# Antibody recognition of a bacterial DUF2442 domain-containing protein

The target is a bacterial DUF2442 domain-containing protein: MPKIKSVKPVDKRQLRVTFECGTEKLYDCSRLLTRPEFQLLKTPAFFNSVRVDPGGYGISWNDNVDISEYELWTNGKTVTAATSPGLSVSSSPIEF

The starting antibody Fv, with heavy (H:) and light (L:) chains each numbered sequentially: VH: EVKLVESEGGLVQPGSSMKFSCTASGFSLSLRDMAWVRQVPGKGLEWVANIFENGGNTDYLDSLKSRFIISRDNAKNILYLQMSSLKSEDTATYYCARGRGKQGFWYWGQGTTLTVSS VL: DIVMTQSQKFMSTSVGDRVSVTCKASQNIGKLLAWYQQKPGQSPKALIYSASNRLSGVPDRFTGSGSGTDFTLTINNVQSEDLAYFCQQAKSSPYTFGGGTKLEIK

Predicted structure:
Amino acid sequence: MPKIKSVKPVDKRQLRVTFECGTEKLYDCSRLLTRPEFQLLKTPAFFNSVRVDPGGYGISWNDNVDISEYELWTNGKTVTAATSPGLSVSSSPIEF
Amino acid sequence: EVKLVESEGGLVQPGSSMKFSCTASGFSLSLRDMAWVRQVPGKGLEWVANIFENGGNTDYLDSLKSRFIISRDNAKNILYLQMSSLKSEDTATYYCARGRGKQGFWYWGQGTTLTVSS
Amino acid sequence: DIVMTQSQKFMSTSVGDRVSVTCKASQNIGKLLAWYQQKPGQSPKALIYSASNRLSGVPDRFTGSGSGTDFTLTINNVQSEDLAYFCQQAKSSPYTFGGGTKLEIK
């Protein structure tokens, strides 16, 4: 399982997650909003405060509101736009 | 506020079965690694079992996996430990715990005591 | 199985002292080590994760250090309660604990 390098909120409900292997995933938090601990994500300032946990094993907003690297990797959608046509297209079978 | 509350313990005879429940509030069990950890008098803490966030995969201390079953009811937000063929060495305080991946167990219940004695 | 050894079962100390609780892993666990405090009659409380990171609300008098196989929990300004401290490896199942170190306040 790749470790998380960085996380960026990209609208009120989505996260752009960069893994140390170079893969980027777009993770949609919308389905989490029905869960009690994730209700706070409806507040934009709280949502935007997300941080990568030390060591890259998850992201968190506080001790109770967090998402694992496993969830982000497995259920995030791989972003192909970061490999814009004609610039640096990789033919590697790894996550592109 | 996160809370984990184990069901009441008991005194049972060797060979009996027992089931502990742990009611979780303040979060949903379905996205969490959850565990049972027991504390044997005089021997400290012993990990018993995990149920993982990834669709409910389970793992057990090898010596217990033939007799103990961890499970959960996500709709009721309850974690279970089913214990069968109980032995005196299973006497311990059992804790429900919420894991944080490779970062250990951050939330613990109050514990519930099982005594296995004739 | 990864064996976690806390060689000091009991440590005598006084209020205000600085003590170091040691923990050794039988194989390299990187920094995947947690520390717990347990007061008599209470459940364990997580103090340190990933060898050196305090959980929210944990006083900075608790400091974790080490990597690989040798780990230390340093406690500054020891308080007057009987307390036990346990290490735990979080690398792989079975997620084993150290035997514990109990502070005895003199």

All structures and binding outcomes described here are computed predictions rather than measurements.

## The contacts at target Y70, D63, D66 and Y57

The first design mutates N to H at position H:54, where the CDR-H2 asparagine rests against target Y70. Predicted binding is essentially unchanged, and the starting sequence remains the working design. The histidine only grazes target Y70 and E71, which suggests that close packing here is dispensable.

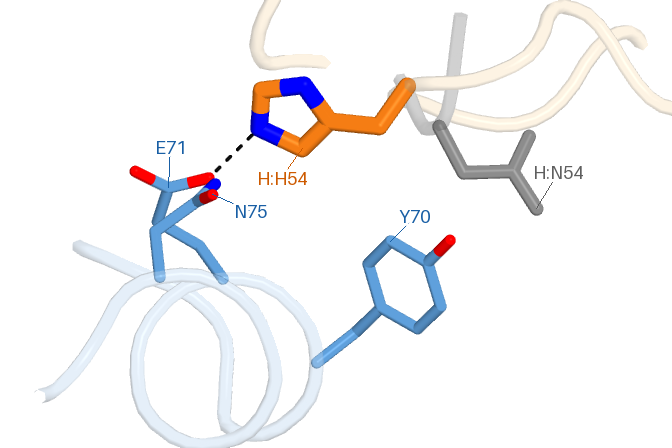
N to H at position H:54, with the old side chain gray, the new one orange and target Y70, E71 and N75 blue. These views use one predicted model apiece and draw its polar contacts as dashes; the text follows the consensus of the predictions, so the two can differ.

In CDR-L2, L:S56 hydrogen-bonds to target D63. Mutating S to A at position L:56 is predicted to impair binding. The resulting complex is too uncertain to inspect, but alanine has no hydroxyl to offer the carboxylate, a likely cause.

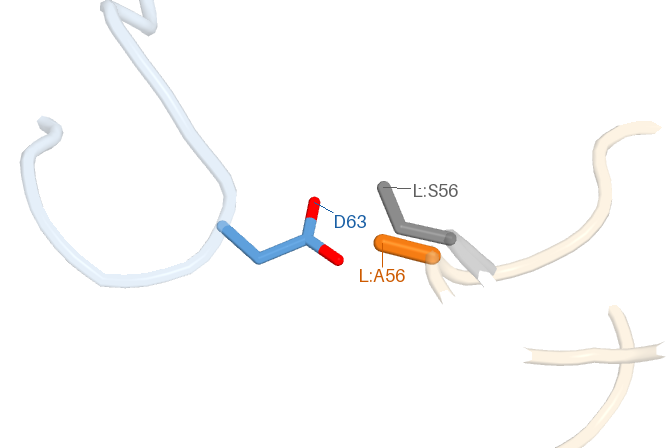
S to A at position L:56, beside target D63.

The next design changes R to L at position H:32. This CDR-H1 arginine forms salt bridges with target E37 and D66 and hydrogen-bonds to the backbone of target N64 and D66. The result is a large predicted loss. No reliable binding geometry emerges, plausibly because leucine supplies neither charge nor hydrogen-bond donors to this acidic patch.

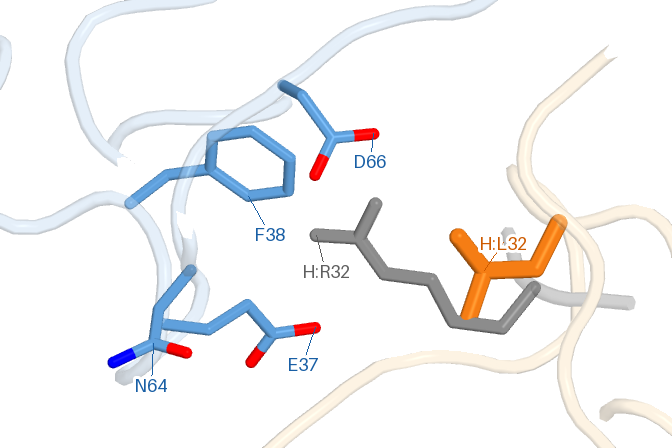
R to L at position H:32, with target E37, F38, N64 and D66.

In CDR-L1, L:L32 lies against target Y57. With L to G at position L:32, the antibody is a much poorer predicted binder. Its placement on the target is uncertain; glycine probably removes nonpolar cover from the ring and may also loosen the loop.

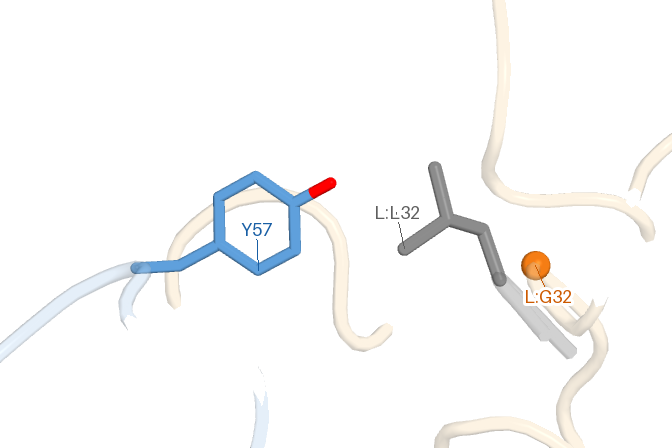
L to G at position L:32, beside target Y57.

R to G at position H:32 returns to the arginine that bridges target E37 and D66. The mutation is predicted to impair binding severely. There is no dependable structure, but a loss with the smallest residue suggests that leucine's problem goes beyond poor fit.

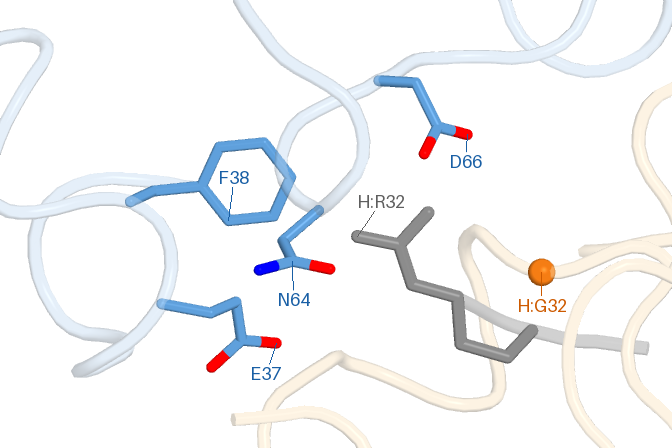
R to G at position H:32, with target E37, F38, N64 and D66.

Another design replaces the asparagine beside target Y70, mutating N to P at position H:54. A predicted loss follows. Proline still meets target Y70 and H:S28 gains a hydrogen bond to target E37, but H:R32 loses its salt bridge to that glutamate, while H:R98 and H:R100 lose bonds to the target backbone. Since histidine is tolerated, proline's constrained backbone may shift how the loops sit.

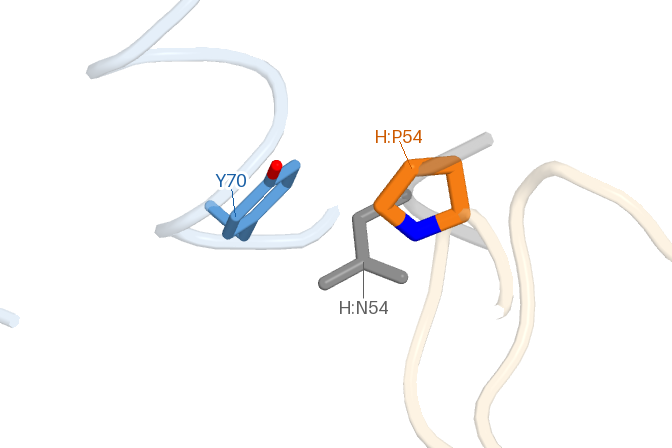
N to P at position H:54, beside target Y70.

R to Y at position H:32 puts an aromatic ring in place of the arginine paired with target E37 and D66. The predicted loss is large, and the complex cannot be modelled with confidence. Leucine, glycine and tyrosine all lack arginine's charged, hydrogen-bonding tip, which appears to be what this site needs.

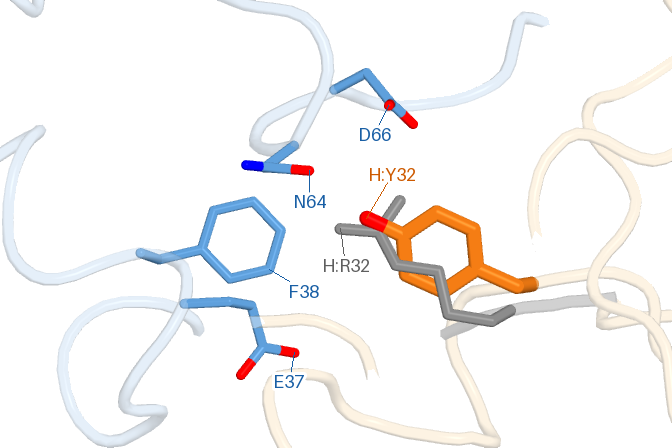
R to Y at position H:32, with target E37, F38, N64 and D66.

In CDR-H2, H:E53 hydrogen-bonds to target S68, touches target Y70 and sits near the like charge of target E71. E to R at position H:53 gives a poorer predicted binder. No trustworthy structure shows why, though losing the hydrogen bond or adding bulk may outweigh any relief of repulsion.

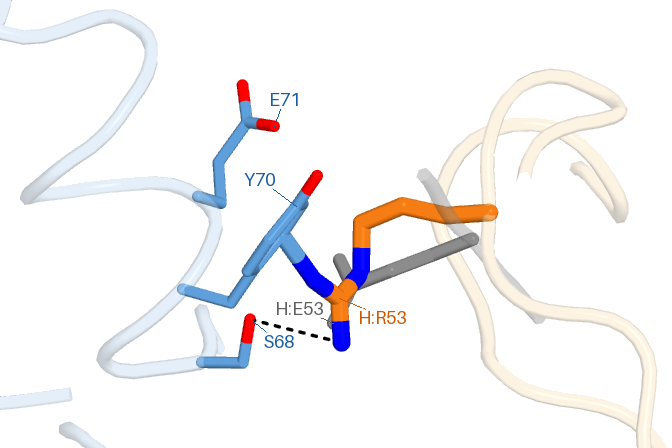
E to R at position H:53, with target S68, Y70 and E71.

## Side chains facing target E37 and P54

Still on the starting sequence, F to Y at position H:27 adds a hydroxyl to a CDR-H1 ring that leans on target E37. This is predicted to impair binding. Tyrosine keeps the contact, but its neighbours rearrange: H:R32 trades its bonds to target E37 and N64 for others to target D53 and Y57, and H:V2 leaves target N64. The hydroxyl may disturb the arginine's preferred arrangement.

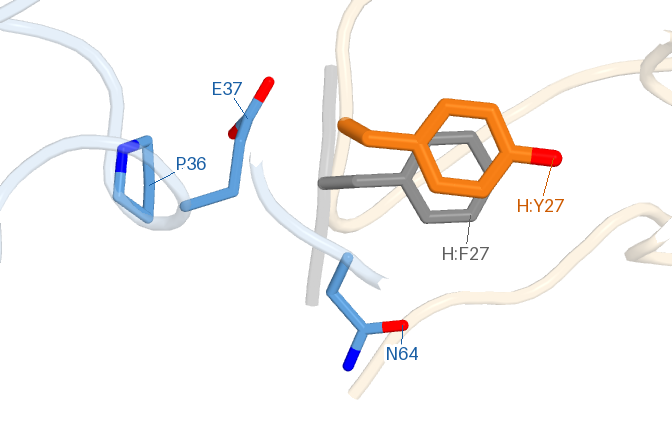
F to Y at position H:27, with target P36, E37 and N64.

In CDR-L2, L:N53 touches P54 in a target loop. N to Y at position L:53 brings a predicted gain and enters the working design. Tyrosine contacts the same proline, so the likely benefit is better packing, as an aromatic face suits a proline ring.

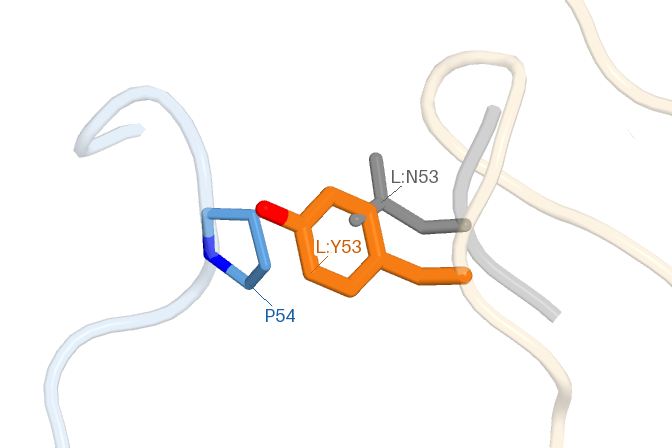
N to Y at position L:53, beside target P54.

With L:Y53 in place, the next design repeats F to Y at position H:27, the ring against target E37. The predicted loss is large. Tyrosine now only brushes that glutamate, and H:R32 loses both its salt bridge to target E37 and its bond to the backbone of target D66. The same salt bridge disappears in both backgrounds, making it a plausible common cause.

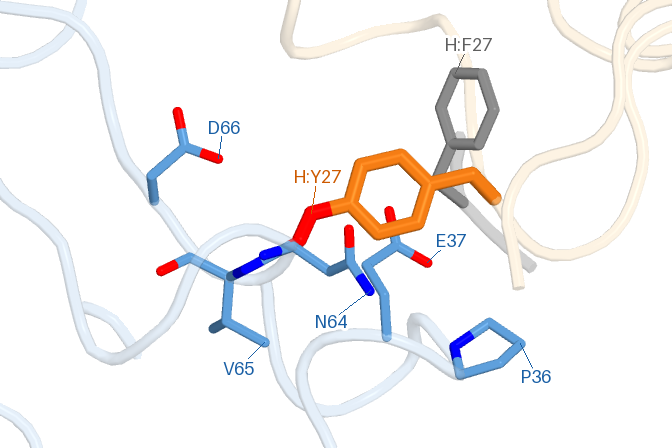
F to Y at position H:27, with target P36, E37, N64, V65 and D66.

## Around the ring of target Y57

L to A at position L:32 shortens the leucine that contacts target Y57. The design is a poorer predicted binder than the working design. Alanine makes no lasting contact with the target; together with the glycine result, this suggests that the side chain must be long enough to reach the ring.

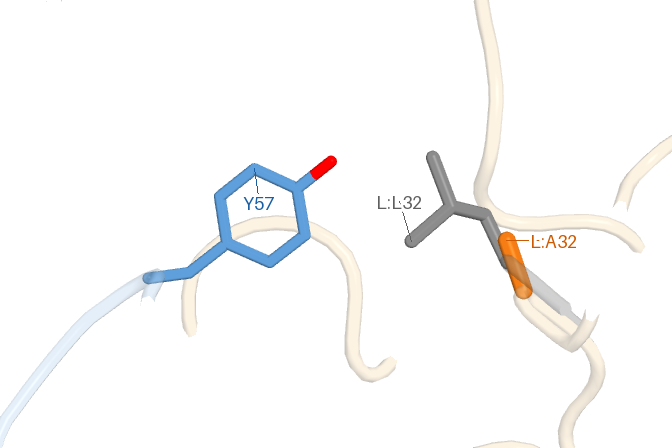
L to A at position L:32, beside target Y57.

From CDR-H3, H:K102 also lies along target Y57. K to A at position H:102 is predicted to impair binding greatly. The binding geometry is unresolved, but a methyl group presumably cannot replace lysine's long, charged side chain.

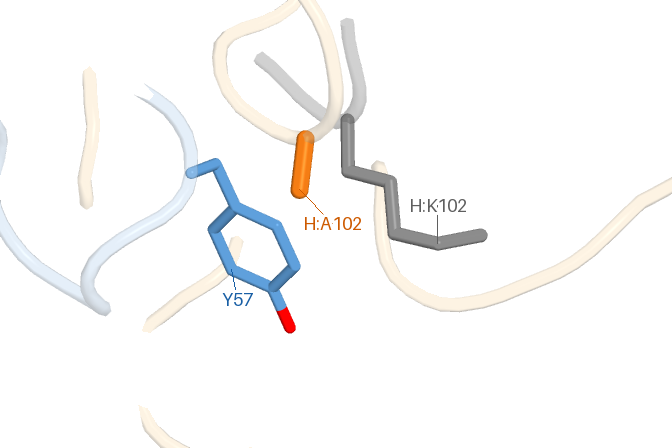
K to A at position H:102, beside target Y57.

K to Y at position H:102 offers target Y57 a ring in place of that lysine. The outcome is a predicted loss, milder than with alanine. Tyrosine preserves the contact, while H:R100 loses its bond to the backbone of target D63. Bulk seems to replace part of lysine's contribution, with charge or flexibility perhaps accounting for the rest.

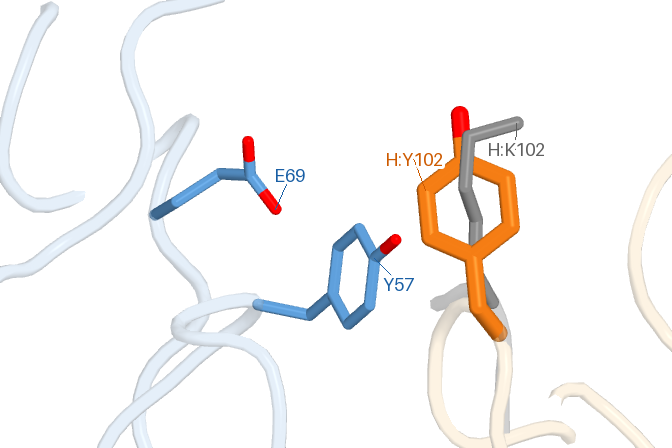
K to Y at position H:102, with target Y57 and E69.

## Target R35 and the CDR-H3 loop

In CDR-H1, H:S30 hydrogen-bonds to target R35. S to D at position H:30 is predicted to improve binding and joins L:Y53 in the working design. The hydrogen bond becomes a salt bridge with no other contacts changing, so charge pairing is the likely reason.

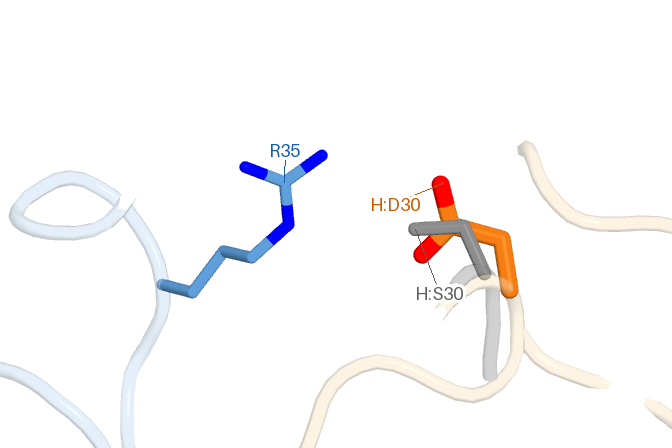
S to D at position H:30, beside target R35.

G to K at position H:101 adds a side chain to a CDR-H3 residue with no persistent target contact. The result is a better predicted binder, and the mutation is kept. Lysine rests against target S68 and hydrogen-bonds to the backbone of target E95. Elsewhere, H:L31, H:D33 and H:F52 gain contacts with target E71, F96 and I94, respectively, while H:Q103 leaves target D53. The lysine may help secure the C-terminal end of the target sequence against the heavy chain.

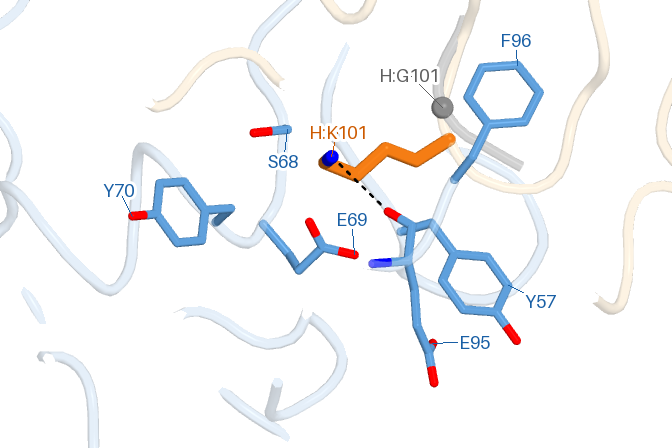
G to K at position H:101, with target Y57, S68, E69, Y70, E95 and F96.

## The interface as a whole

The best design combines L:Y53, H:D30 and H:K101. It is a far better predicted binder than the starting antibody, and its interface is modelled with confidence.

Its sequence is: VH: EVKLVESEGGLVQPGSSMKFSCTASGFSLDLRDMAWVRQVPGKGLEWVANIFENGGNTDYLDSLKSRFIISRDNAKNILYLQMSSLKSEDTATYYCARGRKKQGFWYWGQGTTLTVSS VL: DIVMTQSQKFMSTSVGDRVSVTCKASQNIGKLLAWYQQKPGQSPKALIYSASYRLSGVPDRFTGSGSGTDFTLTINNVQSEDLAYFCQQAKSSPYTFGGGTKLEIK

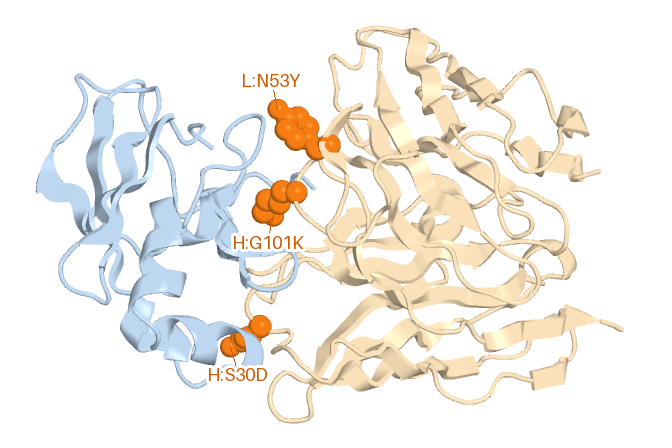
The final complex, with the target pale blue, the binder pale orange and the mutated side chains as orange spheres.

The predictions favor a binder that meets the target's acidic patch with arginines. H:R32 bridges target E37 and D66, and none of its tested replacements is tolerated. H:R98 and H:R100 also pair with target D66, although no mutation tests them. Around this centre, the favored polar partners are a carboxylate at H:30 for target R35, a hydroxyl at L:56 for target D63, and glutamate over arginine at H:53 near target S68.

For packing, the predictions favor an aromatic ring at L:53 against target P54, with leucine at L:32 and lysine at H:102 against target Y57. In the final model, the lysines at H:101 and H:102 also engage the target's tail around E95. The changes to avoid are removing H:R32, shortening the side chains around target Y57, and introducing tyrosine at H:27 or H:102 or proline at H:54, each of which can keep its local contact while arginine bonds elsewhere are lost.